# Nanobody mutations against a class I SAM-dependent methyltransferase

The target was a class I SAM-dependent methyltransferase from Methylocystaceae.

Target sequence: MLPHFVQRTYSRLKRNLWQLPLTGAPGPFRSEAKRDGDLAAEIAAYEKSAGLAHGAGSLPLRTLLRIEQLLPEGEVSSVETGCGKSTIFFSRISKKHRVFCLDDRDAGASSSVGYFMDCPATRMEAVDVVFGPTQATLPLFKGHEPYDIVMIDGPHGFPFPELEYYYFYPHLKQDGLLVLDDIHIATIGRLADFIAEDRMFELVECIGATAIFRRTAAPTFDPFGDGWWEQGFNRRRADFNKHVHLLDGKRRKPFSFEGRF

Starting nanobody, numbered sequentially along the chain: QVQLVETGGGLVQPGGSLKLSCAASGSISDFLAMGWYRQAPGKQRELVATMTGTGRTRSEDSVKGRFTISRDNAKNTVYLQMNSLKPEDTAVYYCNAKPFNEAGKDYWGQGTQVTVSS

Predicted starting complex, target first:
């Protein structure tokens, strides 16, 4: 057993899986006739007039248009961490778009909040903003409703994408979308692997560094129960001694899960 | 905790004008956005016009060119100037304010009746 060889091979396979379109039937599509026909042009024109990209809400327009195609039919309830171009886009396609972000209005031209508030295309009446770091705001927030789409694009450092996932996954409707950005960052890529292997989710598509998952009919994972050993990520990695390398040599006898995996 | 009070409604003939006012009990520059909605009998409440905290405005297609939203920060008041009124503009008009950092809670006025009748 060669842990480094297996890990290198696994990492290559993981990247390839994320680059491949999913086989099987996609969920219900929204027709081209239901799209806001001017929205893409309005956003593209605004990007041009607003100057250099400021980085917040960095999902490409192409990715946002594809996400719209994958959404369930009907009225859309959406939520994101971070803000920017995605906020403009979802203000127009969602009945309600909730945003958890930092208040960066003091950053002048670099402000992500200013970017979407100043855009003529933004439907501010659809937007609901909660300012503050998500580790402070999400634990106290009581206004969650069933979402058709959750987009995780707040702080990139571990464990913030996981923390945001924790507070949102219970509120995602069956057939709704979970969108995880920046999966090229190794810790976020690990979260993507976890989600891809979880029964609650099916990987639909990767577009660049963005992974799009669909919520299955599987029961919602109870974080306070004993179900952790049935999670797909944990089952695939049942041999503790093979994947905890920094502890190798510190363990005086081999550890074994008595057949639980 | 913010109170919104609409005034300026009434009866007007087609082609006429009205100016609605919405007085806020707090500073209107501190809201994410303020707006005007209307609700005709038996219909759902619909957006008419909005203004962001930065002053940018937007009007719905059905009223574009006829209705103009504006504000007076010193008076903490938002206005809706309604020109070229049509019978289909008949509704109760509501002021709305969207705060930030209040768990996404909107504030609503009690409404003012606008009736356009020949």
């Amino acid at each position: 057993m060669l842990p480094h060889f297996v890990q290198r091979t696994y990492s290559r396979l993981k990247r390839n899986l994320w680059q491949l379109p999913l086989t099987g039937a996609p969920g219900p599509f929204r027709s081209e006739a239901k799209r806001d026909g001017d929205l893409a042009a309005e956003i593209a024109a605004y990007e041009k007039s607003a100057g250099l990209a400021h980085g917040a809400g960095s999902l490409p327009l192409r990715t946002l248009l594809r996400i719209e195609q994958l959404l369930p039919e009907g009225e859309v309830s959406s939520v994101e961490t971070g803000c920017g171009k995605s906020t403009i886009f979802f203000s127009r396609i969602s009945k309600k778009h909730r945003v958890f972000c930092l208040d960066d209005r003091d950053a002048g031209a670099s402000s992500s909040v200013g970017y979407f508030m100043d855009c003529p295309a933004t439907r501010m009446e659809a937007v609901d903003v909660v300012f503050g770091p998500t580790q402070a705001t999400l634990p106290l927030f009581k206004g969650h409703e069933p979402y058709d789409i959750v987009m995780i694009d707040g702080p990139h450092g571990f464990p913030f994408p996981e923390l945001e996932y924790y507070y949102f996954y219970p509120h995602l409707k069956q057939d709704g979308l979970l969108v995880l950005d920046d999966i090229h960052i190794a810790t976020i890529g690990r979260l993507a692997d976890f989600i891809a292997e979880d029964r609650m989710f099916e990987l639909v598509e990767c577009i660049g560094a963005t992974a799009i998952f669909r919520r299955t009919a599987a029961p919602t994972f109870d974080p306070f129960g004993d179900g952790w050993w049935e999670q797909g990520f944990n089952r695939r990695r049942a041999d503790f001694n093979k994947h905890v390398h920094l502890l190798d040599g510190k363990r005086r006898k081999p550890f074994s899960f008595e057949g639980r995996f | 905790q913010v109170q919104l009070v609409e005034t300026g409604g009434g009866l007007v003939q087609p082609g006429g004008s009205l100016k609605l006012s919405c007085a806020a009990s707090g500073s209107i520059s501190d809201f994410l956005a303020m707006g005007w909605y209307r609700q005709a009998p038996g219909k759902q409440r619909e957006l008419v016009a909005t203004m962001t905290g930065t002053g940018r405005t937007r009007s719905e297609d059905s009223v574009k060119g006829r209705f103009t939203i504006s504000r007076d920060n010193a008076k903490n008041t938002v206005y809706l100037q309604m020109n070229s009124l049509k019978p289909e503009d008949t509704a109760v008009y509501y002021c709305n304010a969207k705060p930030f950092n209040e768990a996404g809670k909107d504030y609503w006025g009690q409404g003012t009746q606008v009736t356009v009748s020949s």

All structures were computer models, and all effects on binding were predicted from them rather than measured.

## A33L

The binder's A33, in CDR1, only grazed target M124. With A33L, predicted binding went up relative to the starting design.

Leucine packed against both M124 and E125 on a target helix, probably filling space that alanine left open. Binder T52 lost its packing with M124, and binder R58 no longer sat near the like charge of target R123. The mutation was carried forward.

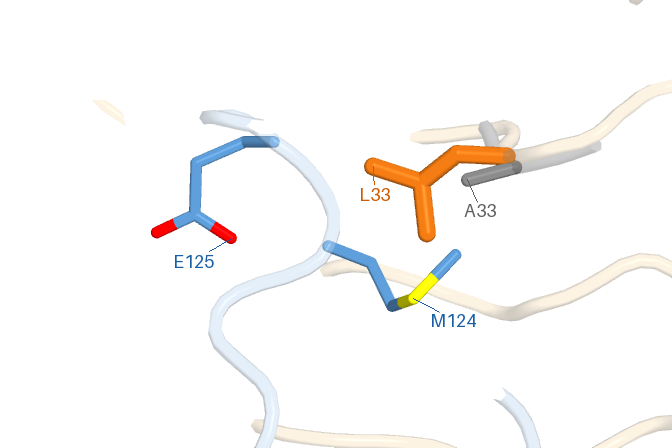
A33L beside target M124 and E125, with the old side chain in gray, the new one in orange and target residues in blue. Only one of the repeated predictions is pictured each time, with dashes for its possible hydrogen bonds; the text counts only contacts that most of the models share.

## L33I and F100M

Binder L33 rested against target M124 and E125, while F100 in CDR3 touched target R105, M117, V129 and F131. When L33I and F100M were applied together, binding was predicted to weaken sharply.

The mutant could not be placed reliably on the target. Both positions stayed hydrophobic, which suggested a problem of shape, but neither mutation could be blamed separately. Both were dropped.

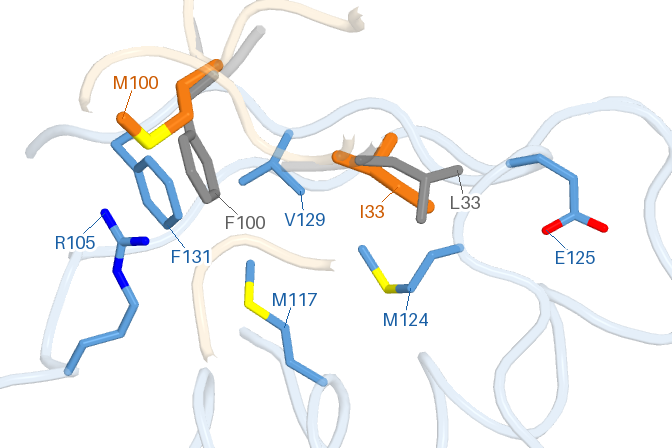
L33I and F100M with target R105, M117, M124, E125, V129 and F131.

## K98F

K98 in the binder's CDR3 lay against target E125 and formed a salt bridge with target D128. With K98F made, the binder was expected to bind far worse than the best design so far.

No dependable bound arrangement emerged. Replacing a flexible, positive side chain with an aromatic ring probably left these acidic residues without a suitable partner. Lysine stayed.

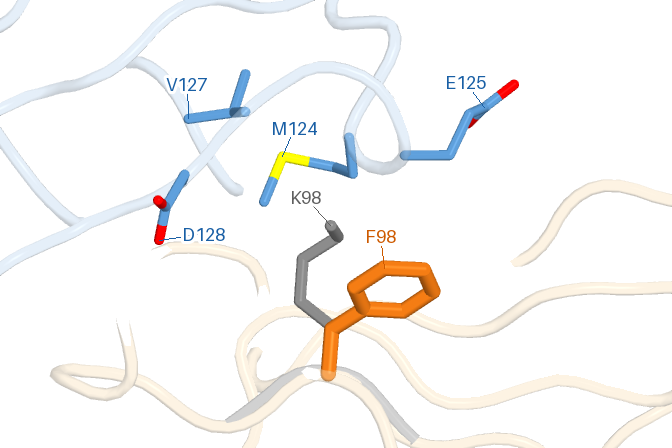
K98F with target M124, E125, V127 and D128.

## F100P

The ring of binder F100 spanned target R105, M117, V129 and F131. Given F100P, the binder was predicted to bind better.

Proline touched only F131, but contacts shifted around it. Binder D30 gained a salt bridge with target R105, binder L32 traded target M124 for F131, and binder T54 packed against target M117. Binder A103 lost its packing with target R98, and binder E60 was no longer near the like charge of target E125. Proline may have stiffened CDR3 while making room for CDR1. It was kept.

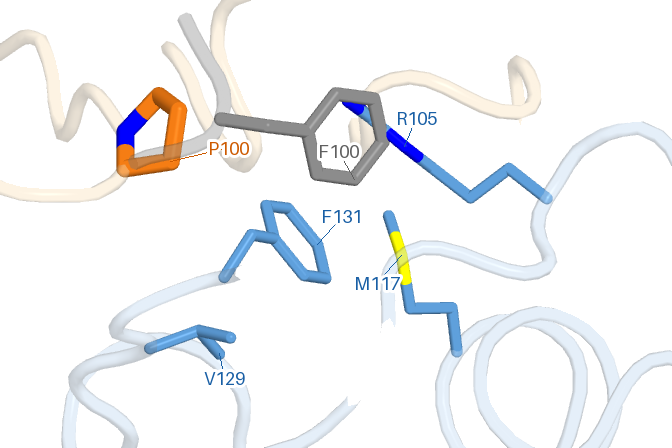
F100P with target R105, M117, V129 and F131.

## L33K and P100F

Binder L33 contacted target M124 and E125, and binder P100 contacted target F131. In silico, L33K with P100F greatly lowered the expected affinity.

The modelled complex was too uncertain to interpret. Because P100F restored a residue already tolerated alongside L33, lysine was the likelier cause. Despite the nearby E125, position 33 seemed to need nonpolar packing more than a positive charge. Neither mutation was retained.

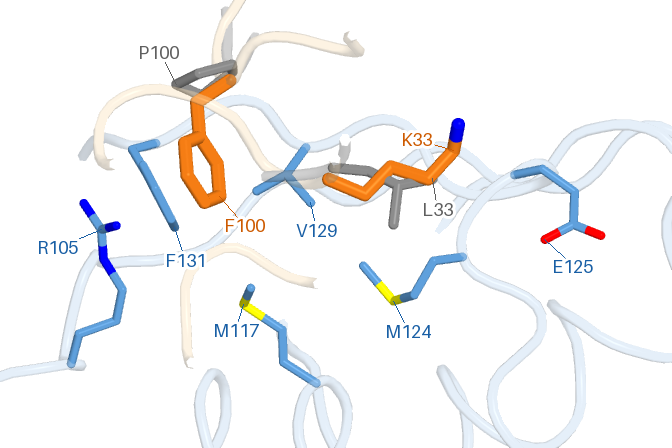
L33K and P100F with target R105, M117, M124, E125, V129 and F131.

## K98E and G104S

Binder K98 packed against target E125 and hydrogen-bonded to its backbone, while the backbone of G104, also in CDR3, bonded to target D128. With K98E and G104S on the binder, predicted binding fell far below that of the best design so far.

The mutant had no convincing position on the target. A negative charge beside E125 and D128 would plausibly be repelled, though serine might also have disturbed a loop shape that relied on glycine. The pair was discarded.

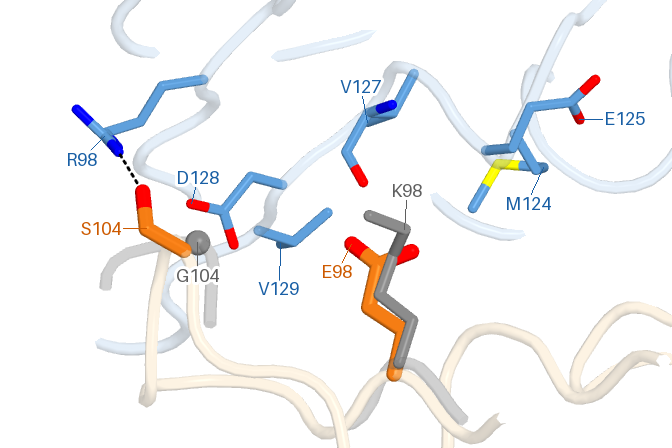
K98E and G104S with target R98, M124, E125, V127, D128 and V129.

## L32W

L32 in the binder's CDR1 sat against V129 and F131 on a target strand. When L32W was applied, modelled binding weakened.

Tryptophan kept those partners, reached target V113, F116, M117, M124 and V127, and hydrogen-bonded to the V127 backbone. Elsewhere, however, binder D30 lost its salt bridge with target R105, and binder T54 and G104 lost their hydrogen bonds to target D118 and D128, respectively. The large ring apparently gained local packing at the expense of polar contacts across the interface. Leucine remained.

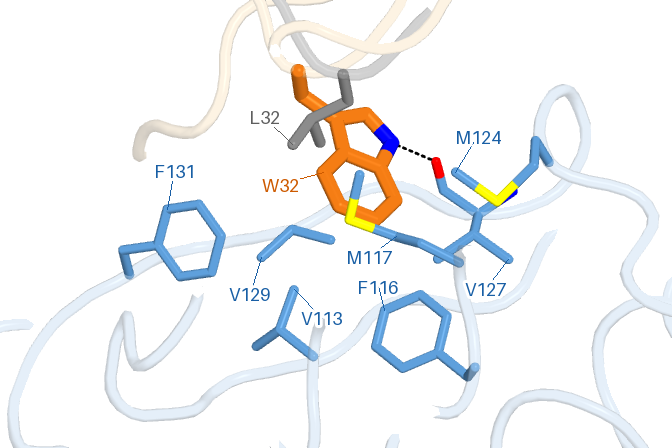
L32W with target V113, F116, M117, M124, V127, V129 and F131.

## G104Y

Binder G104 met the target through a hydrogen bond from its own backbone to D128. With G104Y made, the binder was predicted to bind worse.

Tyrosine lay against target K96, R98 and G143, and binder T54 added packing with target D118, but the backbone bond to D128 disappeared. That bond, or the loop geometry glycine allowed, was probably worth more than the added surface. Glycine was retained.

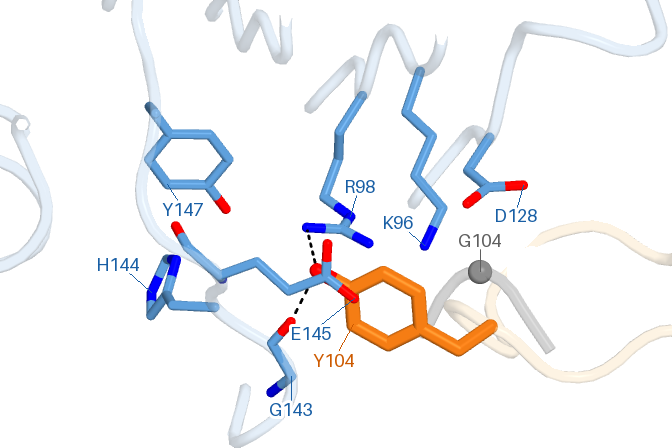
G104Y with nearby target residues including K96, R98, D128 and G143.

## D30Y and A103P

Binder D30 in CDR1 formed a salt bridge with target R105. Binder A103 in CDR3 touched target F141 and used its backbone to hydrogen-bond to target R98. Given D30Y and A103P, the binder was expected to bind better.

Y30 held R105 through a backbone hydrogen bond in place of the salt bridge. P103 gave up the bond to R98 but packed against target R98, D128, V130 and F141. Broader packing and a stiffer loop offered a plausible explanation, although neither mutation was tried alone. Both were carried forward.

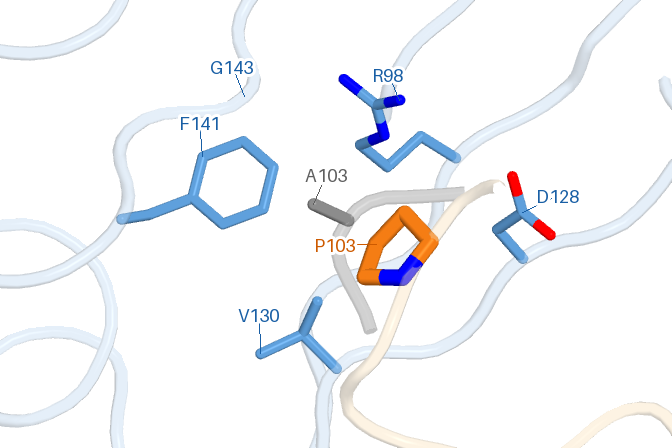
A103P with target R98, D128, V130, F141 and G143.

## I28V

I28 in the binder's CDR1 had no lasting contact with the target. In silico, I28V left the expected affinity about the same.

Valine made no steady contact either, consistent with a conservative change away from the interface. The best design so far kept I28.

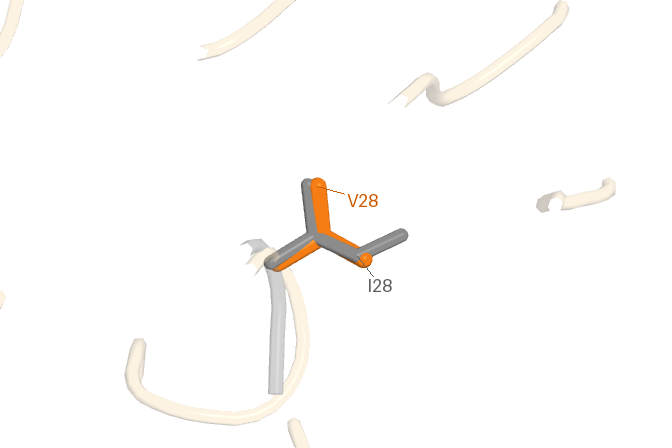
I28V on the binder, with no target residue near enough to draw.

## T52L

T52 in the binder's CDR2 only brushed target M117 and M124. With T52L on the binder, predicted binding dropped steeply.

Leucine packed against M124, but the salt bridge between binder R58 and target E125 was lost. The extra bulk may have shifted CDR2 against the target, so a light contact here did not seem to signal room to fill. Threonine stayed.

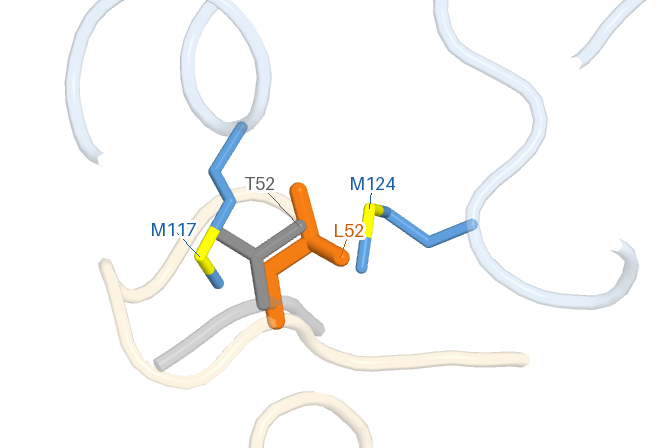
T52L with target M117 and M124.

## S29N and L32R

In the binder's CDR1, S29 made only marginal contact with target R105, while L32 packed against target V129 and F131. When S29N and L32R were applied, computed binding weakened greatly.

The N29 backbone bonded to R105. R32 formed a salt bridge with target D128, packed against D128 and V129, and bonded to the backbones of target M124 and V127. Binder T54, R56 and N101 also gained contacts, but binder Y30 lost its bond to R105, and binder K98 lost its hold on target E125. Arginine may have competed with K98 for the same patch while leaving F131 less covered, though a contribution from S29N could not be excluded. Both were set aside.

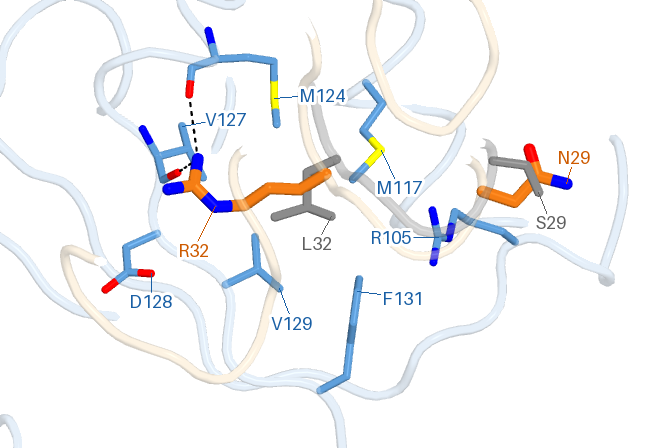
S29N and L32R with target R105, M117, M124, V127, D128, V129 and F131.

## F31D

F31 in the binder's CDR1 scarcely reached target R105. With F31D made, the binder was predicted to bind far worse.

No trustworthy complex was obtained, even though aspartate could in principle pair with arginine. The slight original contact did not explain so large a loss; the ring may have supported the shape of CDR1. Phenylalanine was kept.

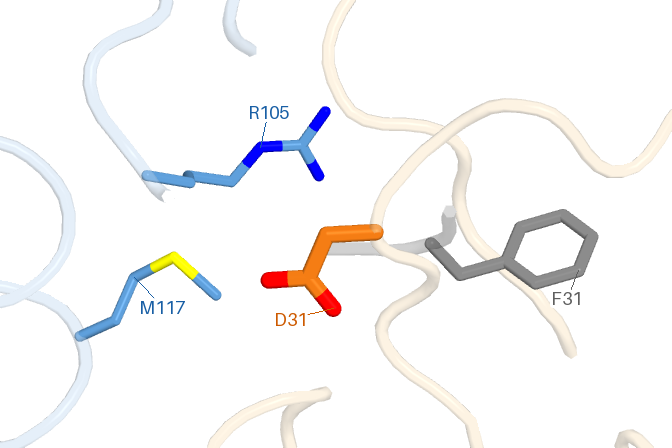
F31D laid onto the earlier design's pose, with target R105 and M117.

## D106Q

D106 in the binder's CDR3 made no persistent contact with the target. Given D106Q, the binder was expected to bind better.

Glutamine had no steady target contact either. Binder K98, however, lost its packing with target E125 and gained hydrogen bonds to the backbones of target M124 and V127. Removing a negative charge from the loop may have freed the lysine to engage the target more fully. The mutation was kept.

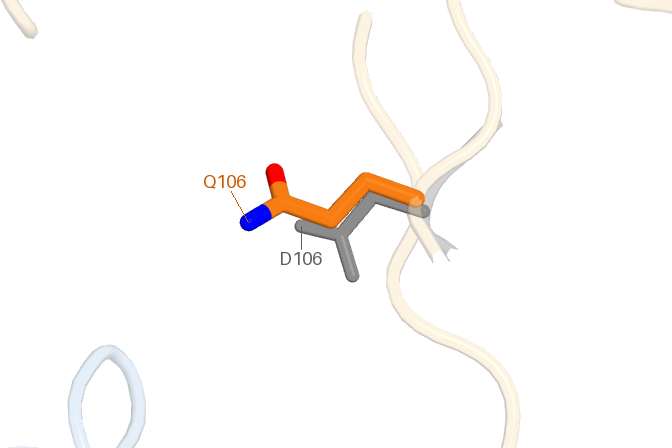
D106Q on the binder, with no target residue near enough to draw.

## D30Y, A33L, F100P, A103P and D106Q together

The best design overall carried these five mutations. It was predicted to bind far better than the starting nanobody, and its interface was modelled with confidence.

Final sequence: QVQLVETGGGLVQPGGSLKLSCAASGSISYFLLMGWYRQAPGKQRELVATMTGTGRTRSEDSVKGRFTISRDNAKNTVYLQMNSLKPEDTAVYYCNAKPPNEPGKQYWGQGTQVTVSS

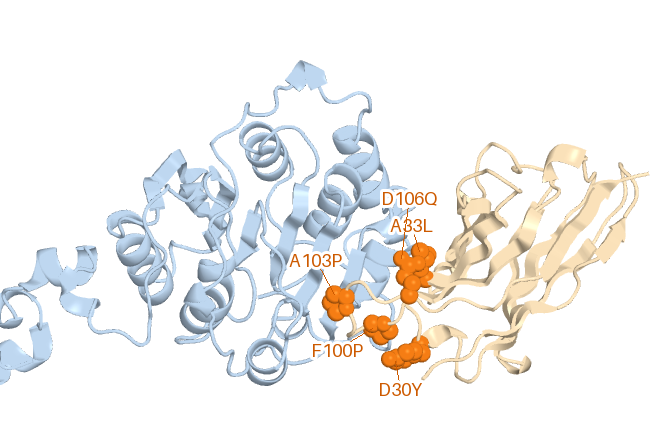
The whole final complex, with the target in pale blue, the binder in pale orange and the mutated side chains as orange spheres.

## What the predictions favored

The predictions favored moderately sized nonpolar side chains against the target's helix at M124 and E125 and the strand that followed. Binder L33 covered those helix residues, helped at E125 by framework L47. Binder L32, P100 and P103 covered the strand from D128 to F131, with P103 also reaching target R98 and F141.

Among polar contacts, they favored lysine at binder position 98, which paired with target D128 and bonded to the backbones of M124, E125 and V127. Neutral glutamine at binder position 106 appeared to help indirectly. Binder N101 and G104 hydrogen-bonded to the strand, and the backbone of binder Y30 held target R105. In CDR2, T54 bonded to target D118, R56 packed against target D118 and P120, and R58 paired with target E125.

They disfavored extra bulk at binder positions 32, 52 and 104, an aromatic ring in place of K98, and aspartate in place of F31. Double mutants that put a positive charge at 32 or 33, or a negative one at 98, also fared badly. Added contacts did not improve predicted binding when they cost the binder its existing polar links to target E125 or D128.